Side-chain changes in an antibody Fv against a prepilin-type H-X9-DG protein

The target is the prepilin-type processing-associated H-X9-DG protein from Nitrobacteraceae.

Target sequence: MSALMTKPVAAPTAIAVSEHLDRLELTMEGQRLELSAGRLRAACKCAHCLRARIDGVFPAQFDGIAITTVAPIGGYAVNIGFSDGHVRGIYPWAYLLQLSAA

Starting Fv, numbered sequentially along each chain: VH: QVQLVESGGGVVRPGRSLRLSCAASGFTSGLYTDNWVRQAPGKGLEWVAYIVPGFGITYYRDSVKGRFTISRDDSKNTLYLQMNSLRTEDTAVYYCARQEFDFDGTAVYNNGMDVWGLGTTVTVSS VL: DIVMTQSPLSLSVTPGEPASISCRSSQSLGNQFISASLDWYLQKPGHSPQLLIYLGSKRASGVPDRFSGSGSGTEYTLKISRVEAEDVGVYYCMQQFEPLPTFGQGTKLEIK

Backbone model:
């Protein structure tokens, strides 16, 4: 069931990367939220990461990972790049809320 | 090269259902958003729904919410629009359109709806 | 929903002359973190729509440089520096700042 995913979610009013590049800090729907770089990297759903999961080679965790780029994509998502060279991650605002609640 | 092909349009009475399909071919990127956009005869463009594959995220314009369902079969690279409880105001040409993301070696860019099908016509009349 | 209002709704242009189409939104289409999220589309007679401009000012692949987009906040403009016969059709702006995209009502361009 995707009830939360069918409701439009407004873009963040604030986005920042933490001082040590290890967390994404957001203000969404009036709430301050934090998501670790490792959490975000492990949650990537790009085609390459989905294939790695199917093939059984996707890492269980990402130690020491840093956020290297953050670029908004239209009004619904952000592209996040990581220190391991992975730059294809797309994170819709609704997905970021879902990740923060878990 | 890259191509979107709609099918499943037709003439139906109010209250009936139709399922539209949009087959995609020639694409090499796995990052995109798929849309349905419609155009009533003599009228402008109207966005209907989109899906963000892999995330289970769907959005609908209010006038179709609860009646239309957008979905994908990723193994067939095919987009669907299930249209239930059709009304005369749903009469239109229905386009599928893909919003691809490009990668320039450093960043992902959103290209807008840069690939469109030719459309399939849905007519809802008594 | 963000309401997009285009003006003019139609215009007639002599070949070789410039044309300008404006699009006004009911609220800002960007903020300090998100670029202007406005696209321009052309639908030529008998054809599917085609993307001309995205993110307010970026030309899509294959679009001639006589097309340019500008604007910010609630006011956006598409300019054609020298109109050609192939530019005939209906021009639409569309916002994607909010997750529910909305189109303007369209501007019909004709050759005089």

Every structure and outcome here is a computer prediction, and nothing has been measured in a lab.

What happens when the starting design takes light-chain S37T and P99M?

Result: Computed binding goes down. Beforehand, light-chain Ser37 grazes target Gly74 and Gly75, and light-chain Pro99 rests against target Pro8. The mutant cannot be placed reliably on the target, so its contacts offer no explanation. The start remains the working design.

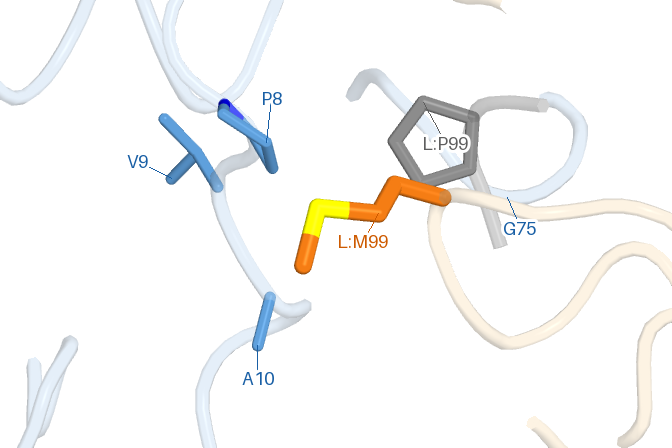
Light-chain P99M near target Pro8, Val9 and Ala10, with the old side chain gray, the new one orange and target residues blue. Throughout, dashed lines are the polar contacts of just the one model drawn; a bond that most other predictions lack is treated as absent in the text.

What does heavy-chain A107R do in CDR-H3?

Result: It sends computed binding up and joins the working design. Alanine only brushes target Asn79, whereas arginine hydrogen-bonds to the backbone of target Pro72. The longer side chain probably helps by reaching a carbonyl that a methyl group cannot engage.

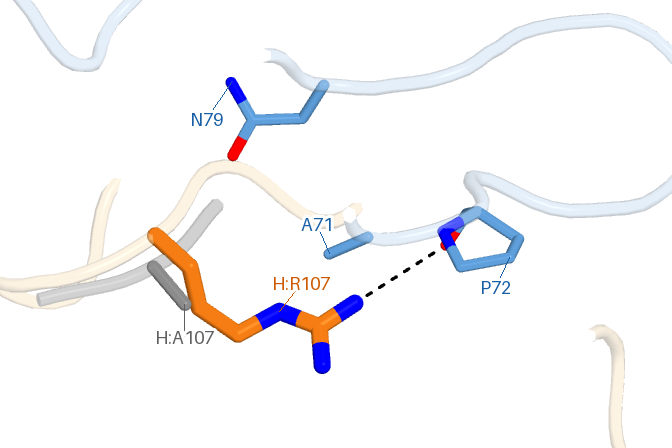
Heavy-chain A107R with target Ala71, Pro72 and Asn79.

How does heavy-chain F103Y fare alongside light-chain P99L?

Result: The pair takes computed binding down and is set aside. Heavy-chain Phe103 lies against target Val87 and Arg88, but tyrosine keeps only Val87. The light-chain leucine trades target Pro8 for Tyr76, and heavy-chain Gly54 loses its backbone hydrogen bond to target Lys45. Either change could be responsible.

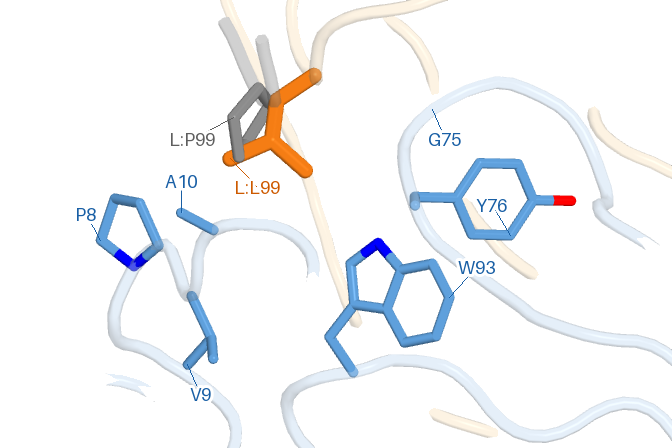
Light-chain P99L with target Pro8, Val9, Ala10 and Tyr76.

What about heavy-chain V52I with light-chain Q96N?

Result: Computed binding goes up, and both changes are kept. Valine has no stable contact, while the larger isoleucine reaches target Tyr76 and Pro92. The light-chain asparagine gives up glutamine's contact with target Tyr76 and its backbone hydrogen bond with Gly75. The added nonpolar packing may outweigh those losses, though neither change is tested alone.

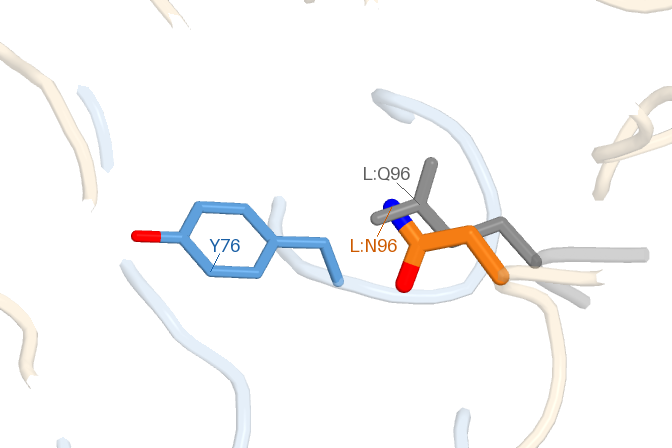
Light-chain Q96N beside target Tyr76.

Where do heavy-chain I57L and Y59D, both in CDR-H2, lead?

Result: Computed binding goes sharply down, so neither is kept. Leucine holds target Pro92 and Ala94 but loses Met5. Tyrosine lies along target Thr6, Lys7 and Pro8, whereas aspartate scarcely reaches Pro8. Together, the changes seem to loosen the hold on the target's N-terminal stretch.

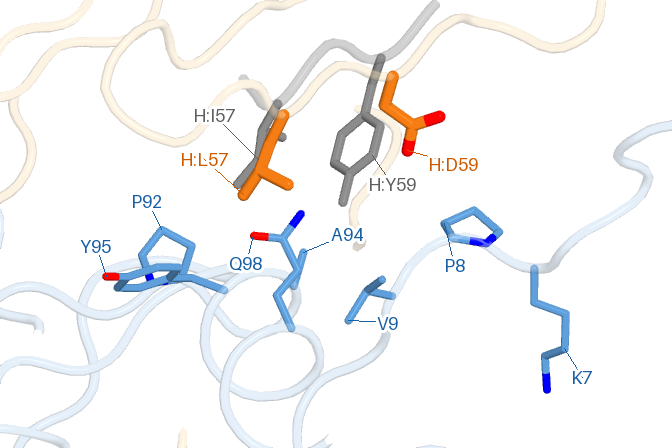
Heavy-chain I57L and Y59D with target Lys7, Pro8, Pro92 and Ala94.

What follows from heavy-chain T33V, which swaps a hydroxyl for a methyl in CDR-H1?

Result: Up goes computed binding, and the working design takes the valine. Both side chains touch target Tyr76, so a nonpolar group may simply suit this spot better. Around it, heavy-chain Tyr50 replaces Ile52 against that ring, and heavy-chain Tyr59 and Lys65 gain hydrogen bonds to the target backbone at Val9 and Thr6, respectively.

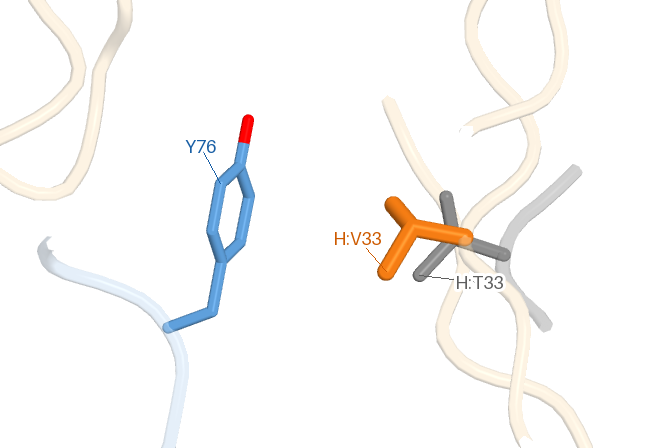
Heavy-chain T33V beside target Tyr76.

How does the interface respond to heavy-chain L31E and Q99E?

Result: Computed binding moves up, and both glutamates are carried forward. Their direct contacts do not explain why: position 31 still touches target Ile90, and position 99 still touches and hydrogen-bonds to target Tyr76. A carboxylate may accept that bond more strongly. Heavy-chain Arg107 also regains its bond to the backbone of target Pro72, and heavy-chain Asn110 forms one to that of target Gly74.

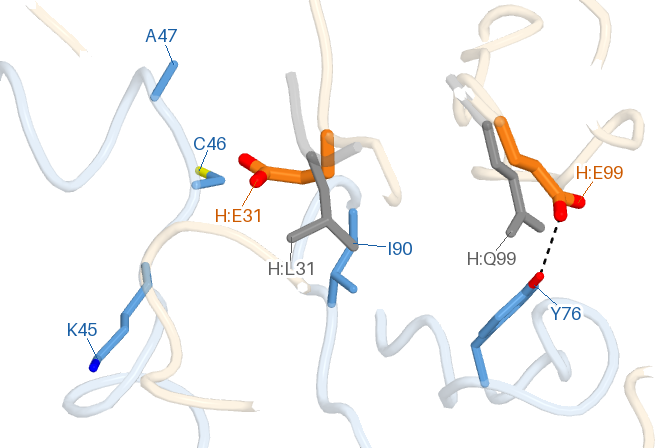
Heavy-chain L31E and Q99E with target Lys45, Tyr76 and Ile90.

What is the effect of heavy-chain F55M in CDR-H2?

Result: This change alone drives computed binding far down, and phenylalanine stays. Its ring meets target Lys45, Pro92 and Tyr95, while methionine misses Tyr95. Nearby, heavy-chain Ile57 loses target Ala94. Despite new hydrogen bonds elsewhere, a flexible chain appears to be a poor substitute for the flat ring.

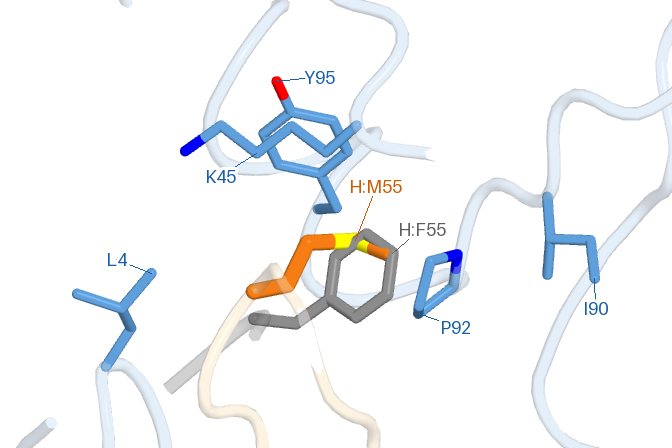
Heavy-chain F55M with target Lys45, Pro92 and Tyr95.

What if heavy-chain Y59W is paired with heavy-chain F101L?

Result: Computed binding goes down steeply, and the mutant is dropped. Tryptophan spreads over target Lys7, Pro8 and Val9, bonding to the backbone of Lys7 instead of Val9. In CDR-H3, leucine retains target Ile73 but loses phenylalanine's contacts with Tyr76 and Ile90. That shrunken coverage is a plausible cause, although tryptophan may contribute.

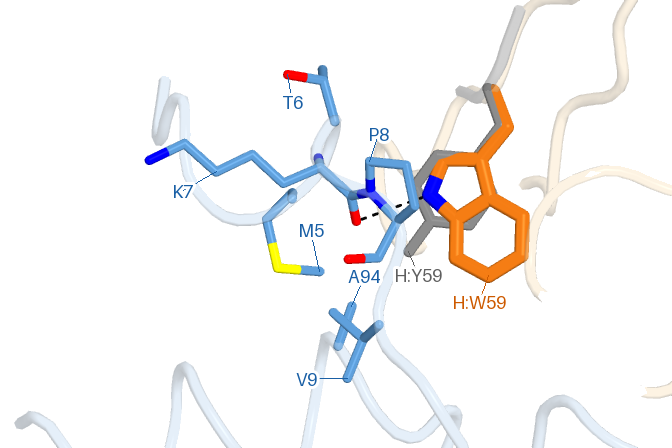
Heavy-chain Y59W with target Lys7, Pro8 and Val9.

How do heavy-chain F103M and light-chain I34V perform together?

Result: They pull computed binding a long way down and are discarded. Methionine keeps target Arg88 but loses Val87, while the light-chain residue shifts from target Trp93 to Pro72. Like tyrosine earlier, methionine covers only part of what heavy-chain Phe103 covers, which suggests that phenylalanine fits best, though neither replacement is isolated.

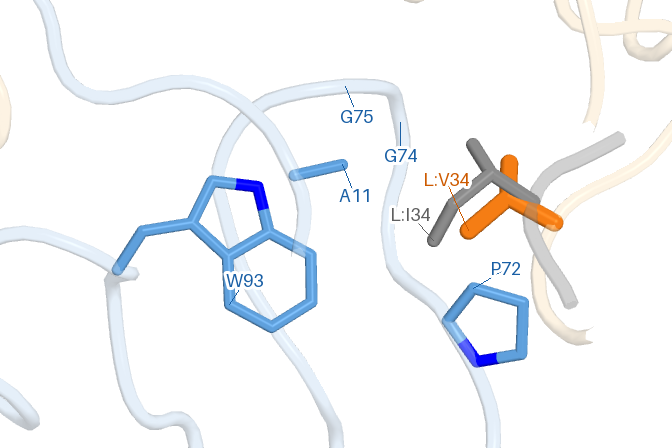
Light-chain I34V with target Pro72 and Trp93.

What comes of heavy-chain E99I and V108E in CDR-H3?

Result: Computed binding is down by a wide margin, and the working design stands. Isoleucine still touches target Tyr76 but cannot hydrogen-bond to it. Heavy-chain Val108 nestles among target Ile73, Asn79, Arg88 and Ile90, its backbone bonded to Asn79, while glutamate there makes no lasting contact. This partly nonpolar site probably resists burying a charge.

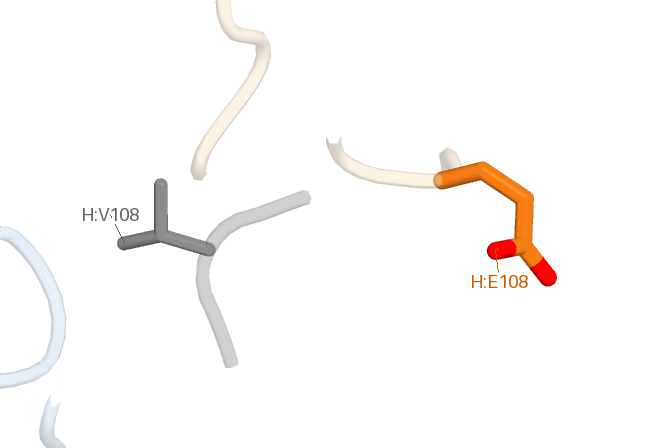
Heavy-chain V108E, with the old binder laid onto the new pose and no target residue close enough to draw.

Which way do heavy-chain F55L and F101Y move the prediction?

Result: Computed binding goes far down, so both phenylalanines remain. The direct contacts explain little. Leucine keeps target Lys45, Pro92 and Tyr95, and tyrosine keeps target Ile73 and Ile90 while exchanging packing against Tyr76 for a hydrogen bond. Indirect losses may matter: heavy-chain Ile57 leaves target Ala94, and light-chain Asn96 stops bonding to target Tyr76.

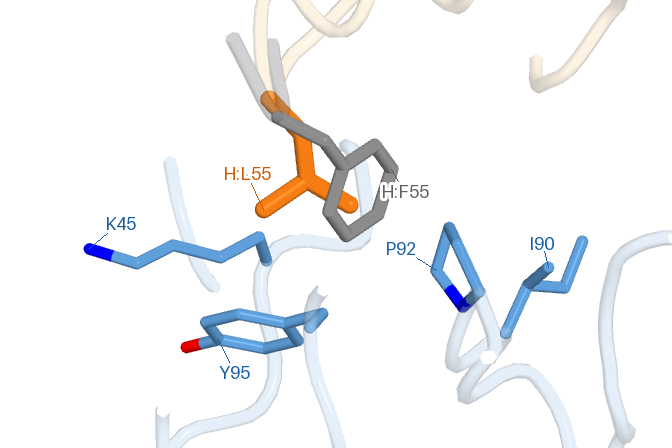
Heavy-chain F55L with target Lys45, Pro92 and Tyr95.

What happens with heavy-chain G54A and light-chain F33L?

Result: Computed binding holds about level, and the working design stays as it is. Alanine loses glycine's backbone hydrogen bond to target Lys45. In CDR-L1, phenylalanine only skims target Ile15 and Pro72, whereas leucine settles along target Pro12 through Ile15. The loss and the gain may cancel.

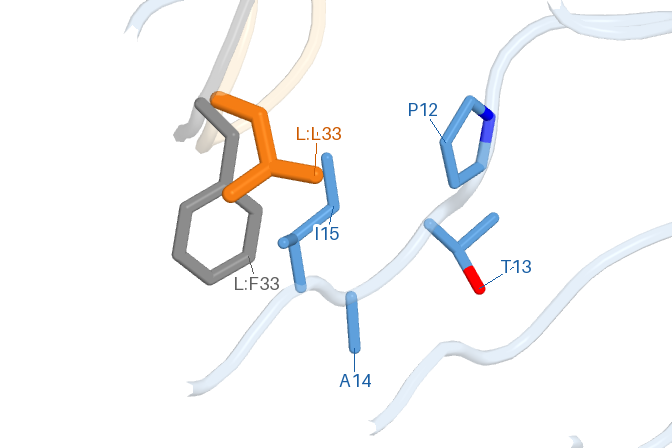
Light-chain F33L with target Pro12, Thr13, Ala14 and Ile15.

How does a mutant with heavy-chain N110S and light-chain N31T compare?

Result: Its computed binding goes sharply down, and it is set aside. The heavy-chain asparagine hydrogen-bonds to the target backbone at Gly74, and the light-chain one does so at Pro12. Serine merely grazes target Ile73, and threonine finds no steady partner. Their shorter side chains likely cannot span the same gaps.

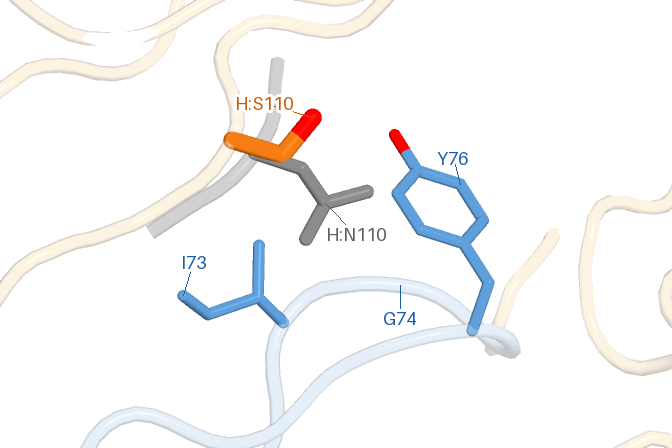
Heavy-chain N110S with target Ile73, Gly74 and Tyr76.

What does heavy-chain N110L do when combined with light-chain F33L?

Result: Computed binding goes down heavily, and neither change is adopted. The heavy-chain leucine touches target Ile73 and Tyr76 but forfeits the bond to Gly74. The light-chain leucine meets target Ala14 and Ile15, while light-chain Asn31 loses its bond to target Pro12. Since F33L is tolerated alongside G54A, suspicion falls on N110L, without proof.

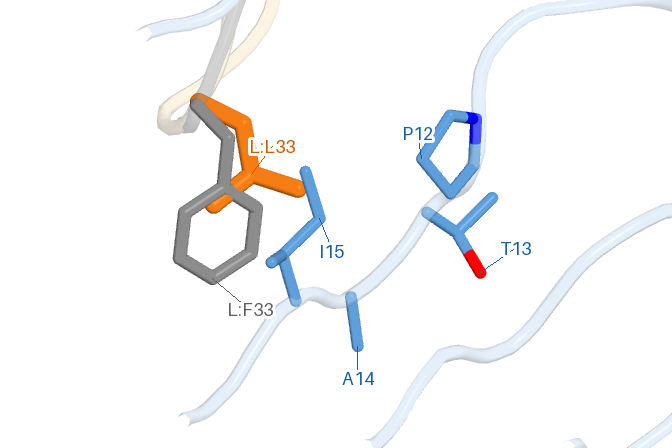
Light-chain F33L beside target Pro12 through Ile15.

The best design overall carries heavy-chain L31E, T33V, V52I, Q99E and A107R with light-chain Q96N. Its computed binding is far above that of the start, and its interface is predicted with confidence.

Its sequence: VH: QVQLVESGGGVVRPGRSLRLSCAASGFTSGEYVDNWVRQAPGKGLEWVAYIIPGFGITYYRDSVKGRFTISRDDSKNTLYLQMNSLRTEDTAVYYCAREEFDFDGTRVYNNGMDVWGLGTTVTVSS VL: DIVMTQSPLSLSVTPGEPASISCRSSQSLGNQFISASLDWYLQKPGHSPQLLIYLGSKRASGVPDRFSGSGSGTEYTLKISRVEAEDVGVYYCMQNFEPLPTFGQGTKLEIK

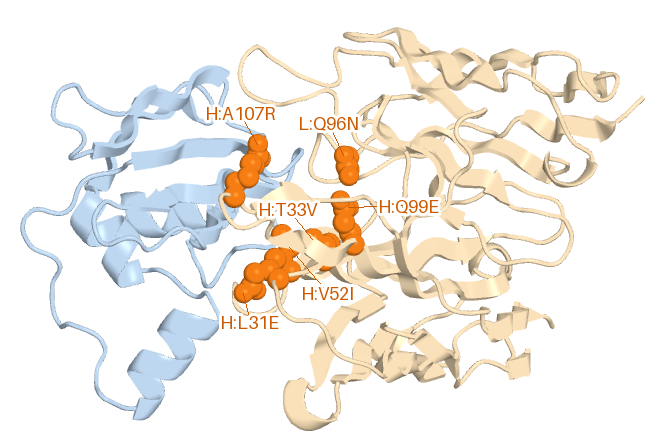
The whole final complex, with the target pale blue, the binder pale orange and side chains that differ from the start as orange spheres.

What, then, does this target want from a binder? The predictions favor surrounding target Tyr76 with packing from heavy-chain Val33, Tyr50 and Phe101, plus hydrogen bonds from heavy-chain Glu99 and light-chain Asn96. They favor heavy-chain Phe55 against target Pro92 and Tyr95, heavy-chain Phe103 across target Val87 and Arg88, and the compact, nonpolar heavy-chain Val108 by target Ile73 and Ile90. Along the target's N-terminal stretch, they prefer heavy-chain Ile57 and Tyr59 and light-chain Pro99. The backbone of the target's loops appears to reward hydrogen-bond donors with enough reach: heavy-chain Arg107 and Asn110, and light-chain Asn31.

The predictions argue against replacing those heavy-chain phenylalanines, putting an acid at heavy-chain 59 or 108, or removing the asparagine amides that bond to the target backbone. Only heavy-chain A107R, T33V and F55M are tested alone, so the other preferences are inferred from paired changes and modelled contacts.